Interviewer: We have two sequences in front of us, a target and a 93-residue minibinder meant to sit on it.
Target, the ribbon-helix-helix CopG family protein from Falsochrobactrum ovis, possibly one domain of it: MTKQLVISMSKDKEATLRRVYVLPQELVDRIVQFQKEKGYPSEVEAVRKLLDEALLYRDSPDTIIKRFTSRLTTLKMPSEVSKDVLVGHPLVTKISFLSNAVQFKVSSGEEYRIYDTGKVQYYNSFAETWTDYDDFPF
Starting binder: HLSREEIIEILEEYLLEYSDLFPFALFMILIKKKSGSPTYTYEPGQYPLYEEVMSMSAEEVMEVVKSLSLEELEELKRIMDDFIKARKERENQ

Co-folded model of the target and the binder:
């Protein structure tokens, strides 16, 4: 059969990769129950949600900032980037939309500000001031 | 100079053309309105507007839009104009 041809053609719509996992029946039953409880249209949508959330909980603040600044080079507008990166992120506890920047707080208590220029600051609570964020410590 | 009715007509067109952005712009207006603050500040998990707003039907969205003051409508249009401008600049690259 022509499975390899289908894989090549499917990347036109969205970058996706096909993987096959063999999972315990009990885990699959829990995934299906989750799907039904939340009303997802398919099992694969439920799996995508579960995996995405689990991986998001593993983010460091630096990872969140890098994802934001990478998207900012494309989208150009901090408020729109925030929609994709910050608003649904489980570790983000507060977001303030400023005229030329977005400010956010994470569960660990740190607070950051990212400007439309790509400049990043963190709030230094000891100095009670915003300090430039250096994501290249070497 | 636009009337209230003209602004609402424009916003309905924006909702149809930019359905992925419009509910978020409305969300920004609603968090500011709720807080009474001049800023758009949101605390996820409190006041459950984000998921609720993003799941609203077009009819529900427009019902909320029509409940807004003229000043809020003008601000919503400005936010959407900014989003649209940024998107068009992205498409020209």
């Amino acid at each position: 059969m022509t499975k390899q041809l289908v894989i090549s053609m499917s990347k036109d719509k969205e970058a996706t990769l096909r993987r096959v996992y063999v999972l315990p029946q009990e885990l699959v039953d829990r995934i299906v129950q989750f799907q039904k409880e939340k009303g997802y249209p398919s099992e694969v949508e439920a799996v995508r949600k579960l995996l995405d959330e689990a991986l998001l909980y593993r983010d460091s603040p630096d990872t969140i900032i890098k994802r934001f600044t990478s998207r900012l080079t494309t989208l150009k507008m901090p408020s729109e980037v925030s929609k994709d990166v910050l608003v649904g992120h489980p570790l983000v506890t507060k977001i303030s939309f400023l005229s030329n920047a977005v400010q956010f707080k994470v569960s660990s208590g740190e607070e950051y500000r990212i400007y439309d220029t790509g400049k990043v600051q963190y709030y230094n609570s000891f100095a009670e001031t915003w300090t430039d964020y250096d994501d290249f410590p070497f | 100079h636009l009337s209230r009715e003209e602004i609402i007509e424009i916003l309905e067109e924006y909702l149809l053309e930019y359905s992925d952005l419009f509910p978020f712009a409305l969300f920004m207006i609603l968090i500011k309105k709720k807080s009474g603050s001049p800023t758009y500040t949101y605390e996820p998990g409190q006041y459950p507007l984000y998921e609720e707003v993003m799941s609203m039907s077009a009819e529900e969205v427009m019902e909320v839009v029509k409940s807004l003051s003229l000043e809020e409508l003008e601000e919503l249009k400005r936010i959407m104009d900014d989003f649209i401008k940024a998107r068009k600049e992205r498409e020209n690259q």
Where do the two meet?

Designer: On the target, the site combines a helical stretch, Thr74 to Lys83, with a strand, Thr93 to Phe97, and nearby loop residues such as Val87. It offers greasy surface at Met77, Ile95 and Phe97, and charge at Glu80, Lys83 and Lys94. The binder's helix 2 places Leu21 on Glu80, Phe24 on Lys83 and Phe97, and Met28 and Ile31 on Phe97. Its strand 1 runs along the target strand, with Tyr40 and Tyr42 making backbone hydrogen bonds to Phe97 and Ile95. Helix 3 adds Pro44 on Thr93 and Tyr50 on Val87. Helix 5 brings Phe83 and Ala86 to Met77, and Arg87 and Arg90 to Glu80 as salt bridges.

Interviewer: How solid is the evidence?

Designer: The structures are models, and every effect on binding we discuss is a computed interface score, not a laboratory measurement. Whether any of these designs really binds is unknown.

Interviewer: The first round pairs two edits, Y40W/Y50I, in strand 1 and helix 3. How would you characterise their impact on the bound state?

Designer: It is predicted to be destabilised, so the parent sequence stays as it is. The contacts don't say why. Trp40 keeps both the backbone hydrogen bond and the packing on the target's Phe97, Ile50 still rests on Val87, and the binder's Tyr42 even gains contact with Ile95. Nor can we tell which edit costs more.

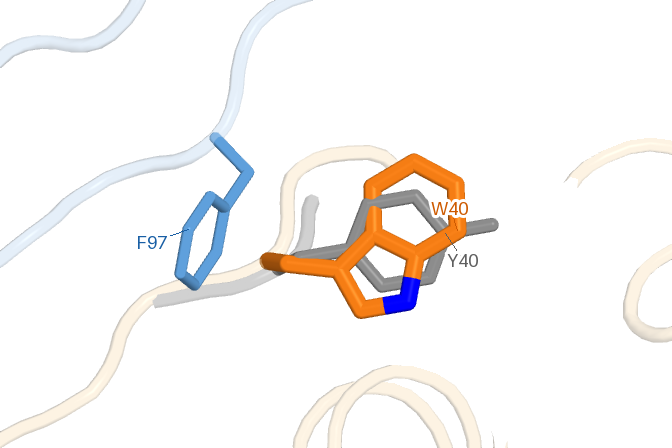
Y40W in close-up, with the old side chain in gray, the new one in orange and the target's Phe97 in blue. These views use one predicted model apiece and draw its polar contacts as dashes; the text goes by what most predictions agree on, which may be fewer bonds.

Interviewer: Next is F24H/Y40F/P44A, touching helix 2, strand 1 and the start of helix 3. Would that likely compromise the hold of the binder on the target?

Designer: Yes, severely, according to the prediction. The parent sequence has Phe24 against Lys83 and Phe97, Tyr40 on Phe97 and Pro44 on Thr93. With all three replaced, the model no longer settles on a trustworthy placement, so there are no new contacts to read. Histidine is smaller and more polar than phenylalanine, which may suit the greasy Phe97 less well, but the round doesn't separate the three edits.

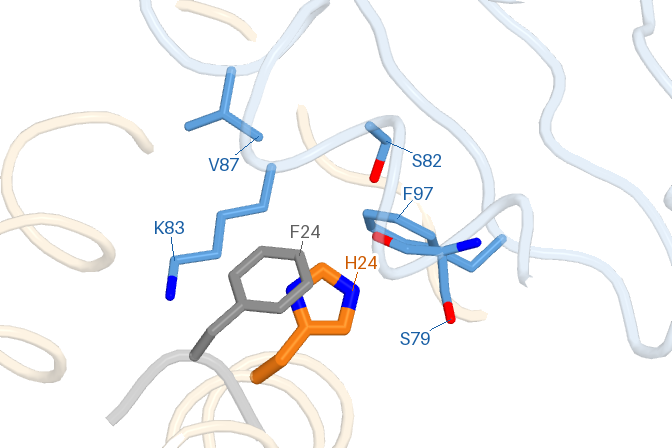
F24H in close-up, with the target's Ser79, Ser82, Lys83, Val87 and Phe97.

Interviewer: The parent sequence is still the starting one, then. Does the F24T/Y50L/R90I variant represent an improvement in binding to the target?

Designer: No, the model expects a large regression. Phe24 and Tyr50 give up their aromatic rings, and Arg90, which packs on Leu75 and pairs with Glu80, gives up its charge. Isoleucine cannot form that salt bridge, which probably contributes. Again the predicted placement is too uncertain to show what replaces the old contacts, and the blame stays shared.

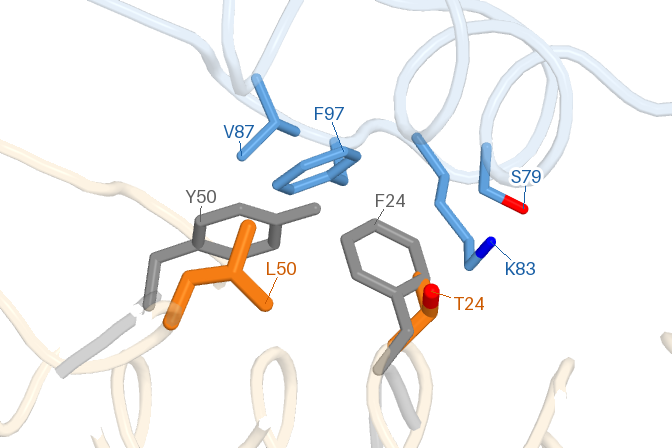
F24T and Y50L, with the variant laid onto the earlier design's pose, near the target's Ser79, Lys83, Val87 and Phe97.

Interviewer: Now a single edit in helix 5, A86V. Verdict?

Designer: Beneficial, by prediction, and it joins the parent sequence. Ala86 touches only Met77 on the target, whereas Val86 reaches both Met77 and Lys76. The larger apolar side chain probably covers more of that surface. Glu43 loses its packing on Lys94 in the new model, but the overall prediction still improves.

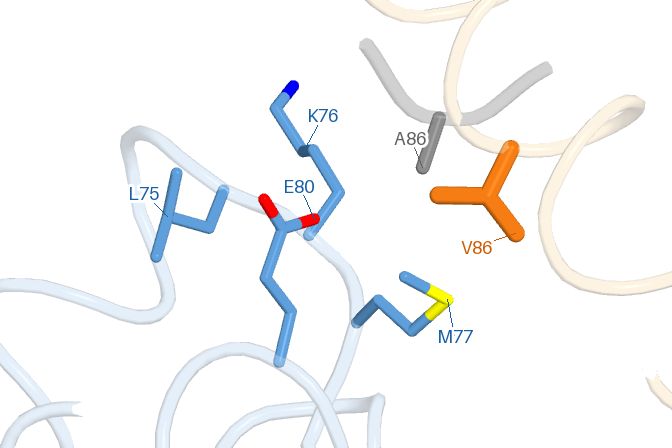
A86V in close-up, with the target's Leu75, Lys76, Met77 and Glu80.

Interviewer: With Val86 in place, the next round is Y42H/P44N/F83H. How would you characterise its impact on the bound state?

Designer: The bound state is predicted to be destabilised, and the parent sequence is kept. The binder shifts on the target. His42 trades the backbone pairing with Ile95 for one with Thr93, and its side chain hydrogen-bonds to the backbone of Val92. Asn44 has no lasting contact where Pro44 sits on Thr93. His83 still packs on Met77 and adds a hydrogen bond to Ser79. Meanwhile Tyr40 loses Phe97, which Pro38 takes up. The new polar contacts apparently don't repay what the shift costs, though no single edit can be blamed.

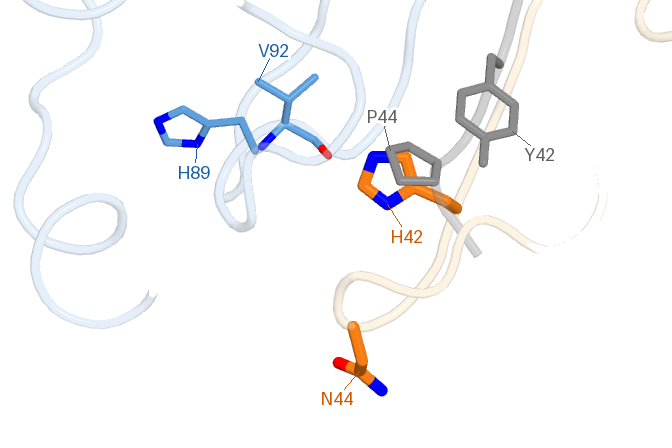
Y42H and P44N, with the old binder laid onto the new pose, near the target's His89 and Val92.

Interviewer: I84V is a small trim in helix 5. Would it likely compromise the hold of the binder on the target?

Designer: Unlikely; the hold is predicted to tighten, and Val84 is carried forward. The contacts offer no explanation, since neither Ile84 nor Val84 steadily touches the target. The edit stands alone, so the gain belongs to it, but its cause remains open.

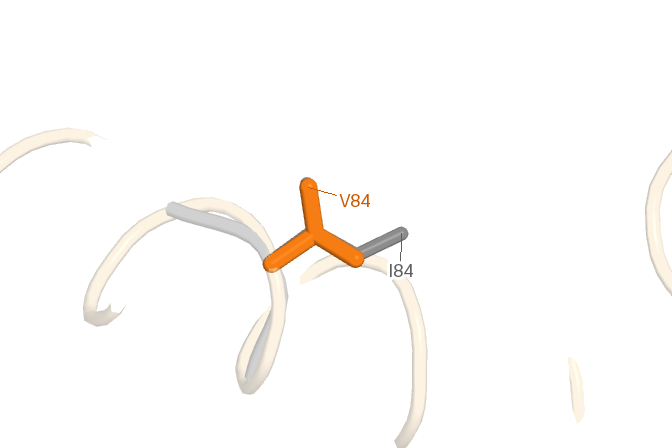
I84V in close-up, where no target residue lies close enough to be drawn.

Interviewer: Against that parent sequence comes M28K/Y42V/R87H. Does it represent an improvement in binding to the target?

Designer: No, a steep regression is predicted. Lys28 still packs on Phe97 and gains a hydrogen bond to Ser79, and Val42 keeps its backbone bond to Ile95 while touching Phe97. The clearest loss is at position 87, where Arg87 has a salt bridge to Glu80 and His87 has no steady contact. Phe24 also leaves Ser79, and Tyr50 leaves Lys83. Losing the charge pair probably hurts, but the three edits arrive together.

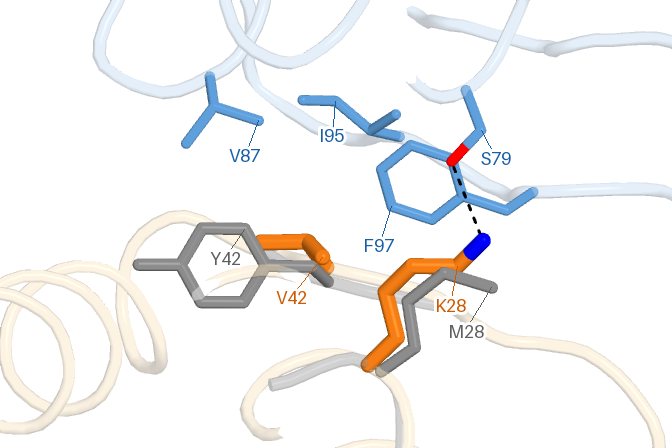
M28K and Y42V in close-up, with the target's Ser79, Val87, Ile95 and Phe97.

Interviewer: R90M changes one residue near the end of helix 5. Verdict?

Designer: Strongly detrimental, the model predicts, so Arg90 stays. In the parent sequence, Arg90 packs on Leu75 and Lys76, hydrogen-bonds to the backbone of Leu75 and forms a salt bridge with Glu80. Met90 retains only the packing on Leu75. A neutral side chain cannot answer Glu80's negative charge, which is the likeliest reason. Elsewhere, Asp20 gains a hydrogen bond to Lys83 through its own backbone, evidently too little to compensate.

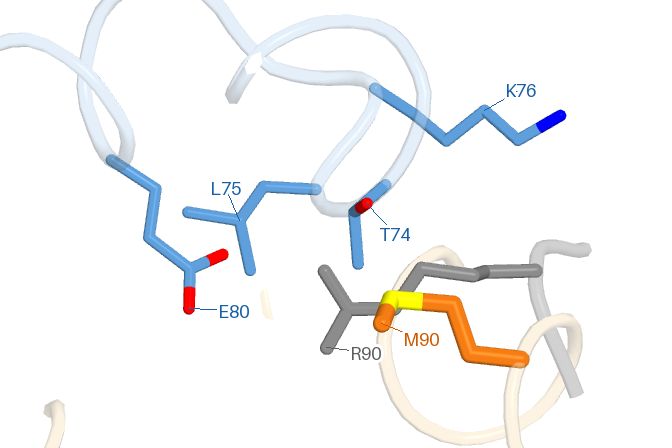
R90M in close-up, with the target's Thr74, Leu75, Lys76 and Glu80.

Interviewer: D82R reverses a charge in the same helix. How would you characterise the impact on the bound state?

Designer: It is predicted to be essentially unaltered, so the edit isn't adopted. Asp82 has no steady contact with the target, while Arg82 hydrogen-bonds to the backbone of Ser99. That new bond probably contributes little, perhaps because it sits at the edge of the interface.

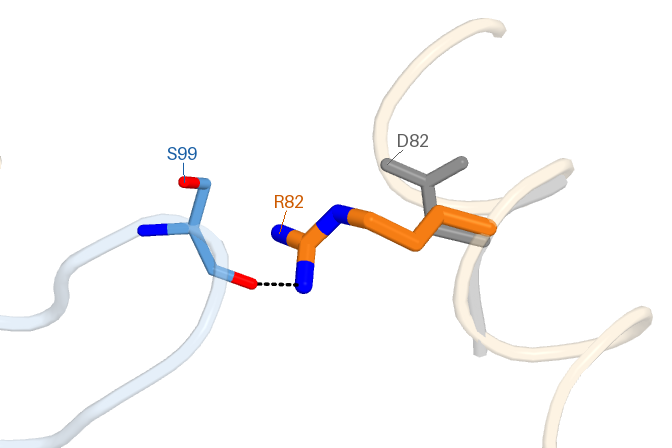
D82R in close-up, with the target's Ser99.

Interviewer: P44E/V86E puts two acidic residues at the interface. Would it likely compromise the hold of the binder on the target?

Designer: Unlikely; the hold is predicted to stay about the same, and the parent sequence doesn't change. Glu44 still packs on Thr93 and adds a backbone-to-backbone hydrogen bond with it. Glu86 stays on Met77 but loses Val86's packing on Lys76. A gain at one position may offset a loss at the other, but the pair can't tell us.

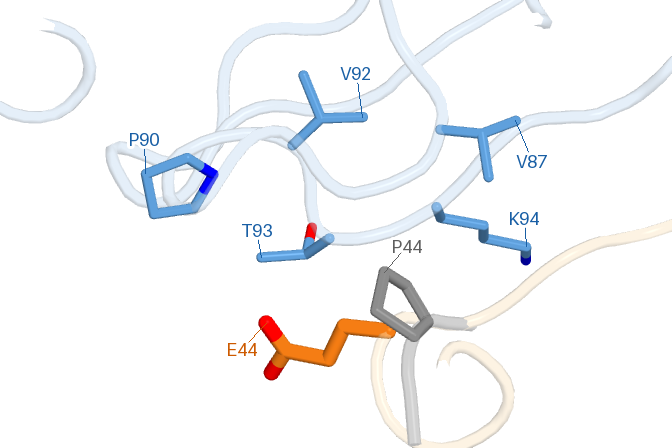
P44E in close-up, with the target's Val87, Pro90, Val92, Thr93 and Lys94.

Interviewer: Then K34E/Y47L, one edit in helix 2 and one in helix 3. Does this variant represent an improvement in binding to the target?

Designer: Yes, an improvement by prediction, and both edits enter the parent sequence. Tyr47 has no steady contact, while Leu47 packs on the target's Gly88. Position 34 touches nothing before or after. The smaller, fully apolar leucine may fit that loop better, but K34E could still contribute in a way the contacts don't show.

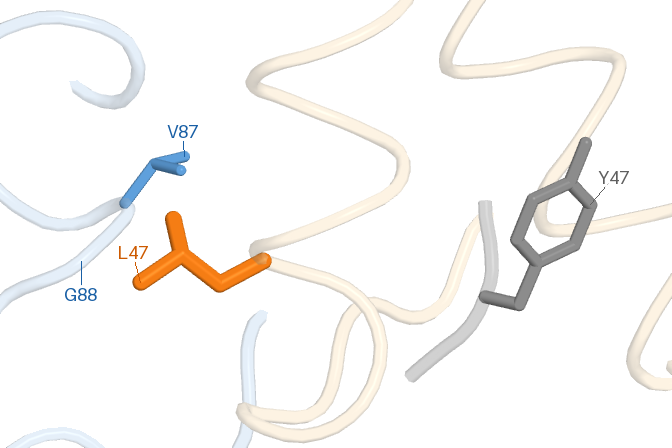
Y47L, with the old binder laid onto the new pose, near the target's Val87 and Gly88.

Interviewer: Y42D/E91R is next. Verdict?

Designer: Severely detrimental, in the model's view, and neither edit is kept. Tyr42 now packs on Val87, Ile95 and Phe97 and pairs through its backbone with Ile95. Asp42 has only a backbone bond, to Thr93 instead. The pose shifts, and Tyr40 loses Phe97 as well. A small, charged side chain probably suits that greasy patch poorly. Position 91 touches nothing steadily in either version, though its part in the result isn't isolated.

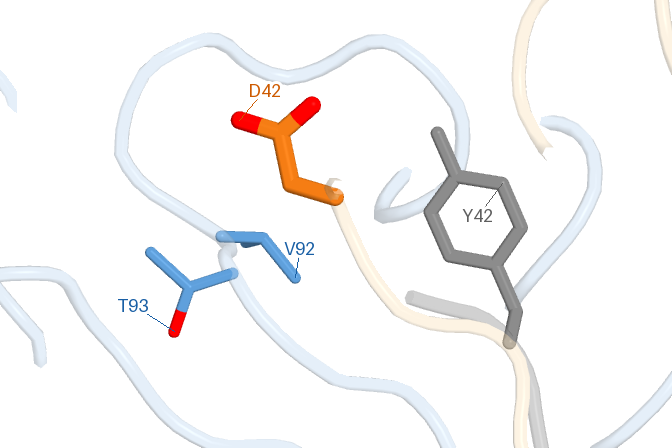
Y42D, with the old binder laid onto the new pose, near the target's Val92 and Thr93.

Interviewer: V86I/E91M returns to helix 5. How would you characterise its impact on the bound state?

Designer: The bound state is predicted to be practically unaltered, and the parent sequence keeps Val86 and Glu91. Ile86 covers the same Lys76 and Met77 as Val86, so the extra bulk probably finds nothing new to cover. Met91, like Glu91, has no steady target contact.

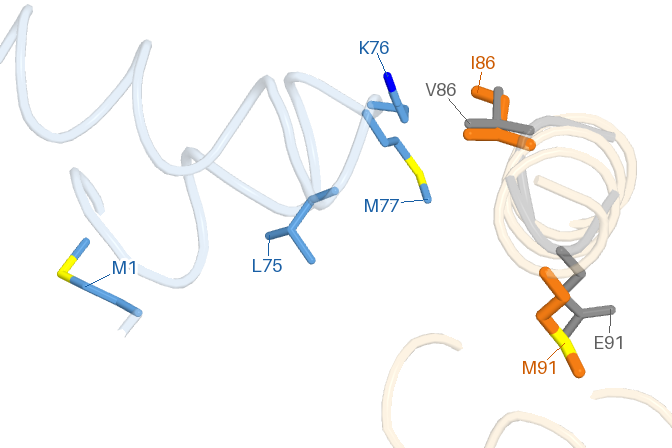
V86I and E91M in close-up, with the target's Met1, Leu75, Lys76 and Met77.

Interviewer: M28S/E43N/P44G shrinks several side chains around the strand. Would that likely compromise the hold of the binder on the target?

Designer: Yes, heavily, by prediction. Met28 packs on Phe97 and Pro44 on Thr93, while Glu43 makes only marginal contact with Thr93. Serine and glycine offer far less apolar surface, a plausible reason for the drop. The variant's pose is too uncertain for its contacts to be trusted, and the three edits can't be weighed separately.

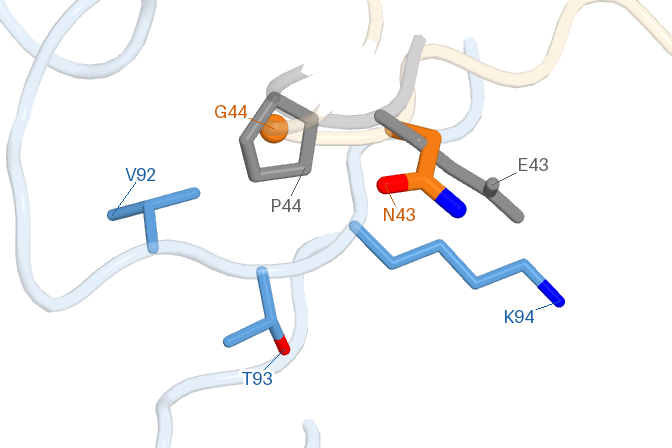
E43N and P44G in close-up, with the target's Val92, Thr93 and Lys94.

Interviewer: F83L swaps one greasy residue for another. Does it represent an improvement in binding to the target?

Designer: No, a regression is predicted, so Phe83 stays. Phe83 packs on both Met77 and Ser79; Leu83 reaches only Met77, and the binder's Leu21 also lets go of Met77. Leucine is smaller and has no ring, so it probably covers less here.

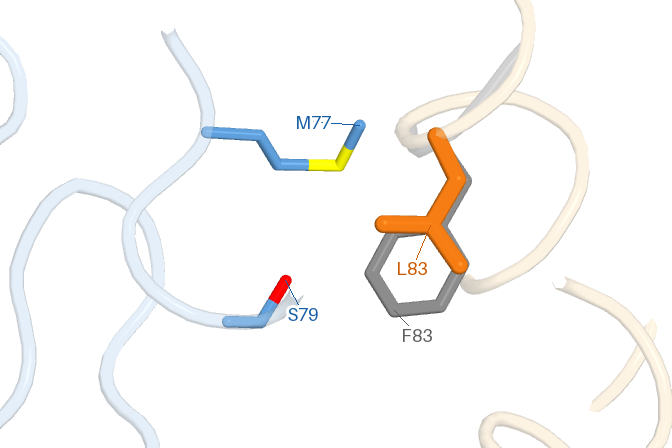
F83L in close-up, with the target's Met77 and Ser79.

Interviewer: F24L/T41I/Q46N spans helix 2, strand 1 and helix 3. Verdict?

Designer: Beneficial, by prediction, and all three edits are carried forward. The contacts don't explain it well. Phe24 packs on Ser79, Lys83 and Phe97, yet Leu24 keeps only Ser79. Ile41 packs on Lys94 just as Thr41 does, and position 46 has no steady contact either way. Ile41's extra apolar surface may help, but the credit belongs to the set.

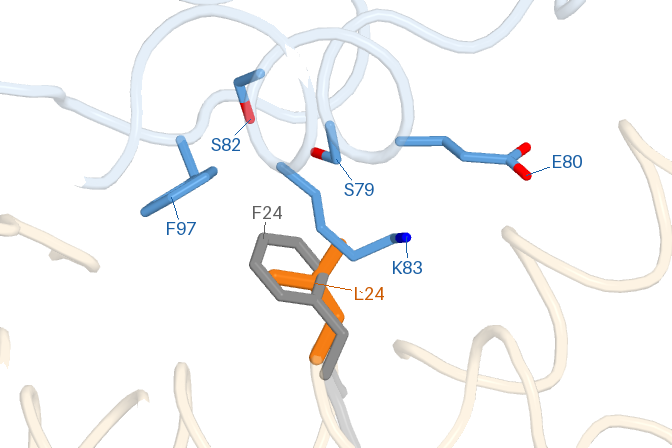
F24L in close-up, with the target's Ser79, Glu80, Ser82, Lys83 and Phe97.

Interviewer: And E9D/E72D/V86I, measured against that new parent sequence: how would you characterise its impact on the bound state?

Designer: Predicted to be unaltered, more or less, so none of it is adopted. Positions 9 and 72 keep their negative charge and stay clear of the target. Ile86 repeats Val86's contacts with Lys76 and Met77, which fits the lack of change.

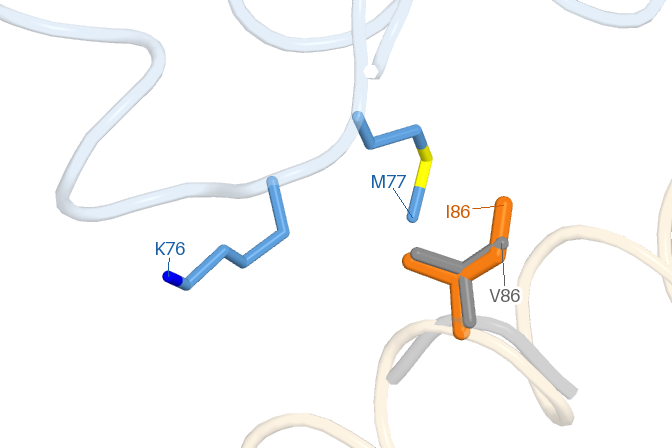
V86I in close-up, with the target's Lys76 and Met77.

Interviewer: So which sequence comes out on top?

Designer: The parent sequence as it stands after F24L/T41I/Q46N, which also carries A86V, I84V and K34E/Y47L. It is predicted to bind far better than the starting design, with a confidently modelled interface.
Final binder: HLSREEIIEILEEYLLEYSDLFPLALFMILIKKESGSPTYIYEPGNLPLYEEVMSMSAEEVMEVVKSLSLEELEELKRIMDDFVKVRKERENQ

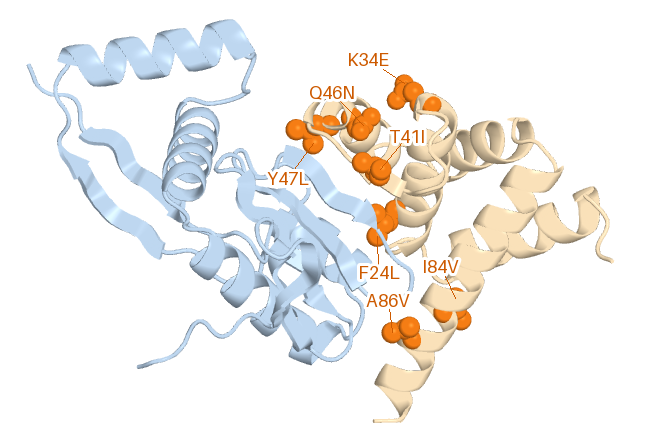
The whole final complex, with the target in pale blue, the binder in pale orange and the side chains that differ from the start as orange spheres.

Interviewer: What, then, does this target want from a binder?

Designer: Above all, the predictions favor a positive charge facing Glu80. Arg90 is the best-supported case, because R90M fails badly on its own; Arg87 makes the same kind of pair, but is only tested in company. Around Met77, they favor apolar cover: phenylalanine at 83 rather than leucine, and valine at 86 rather than alanine. Isoleucine at 86 adds nothing evident, and glutamate there is tolerated alongside P44E.

Along the target strand, Tyr42 looks worth keeping, since histidine, valine and aspartate all appear in losing rounds, though never alone. The same caution applies to Tyr40, Tyr50 and Met28. At 24, leucine sits in a winning set, while histidine and threonine sit in losing ones, which hints at an apolar need. Leucine at 47, near Gly88, and isoleucine at 41, on Lys94, also come with gains shared with other edits. Pro44 is best left alone, although glutamate may be acceptable.

What to avoid is stripping charge from the arginines that face Glu80, or putting small or polar side chains against Phe97 and Ile95. And a new hydrogen bond is no guarantee: D82R gains one without any predicted benefit, while I84V helps without touching the target at all.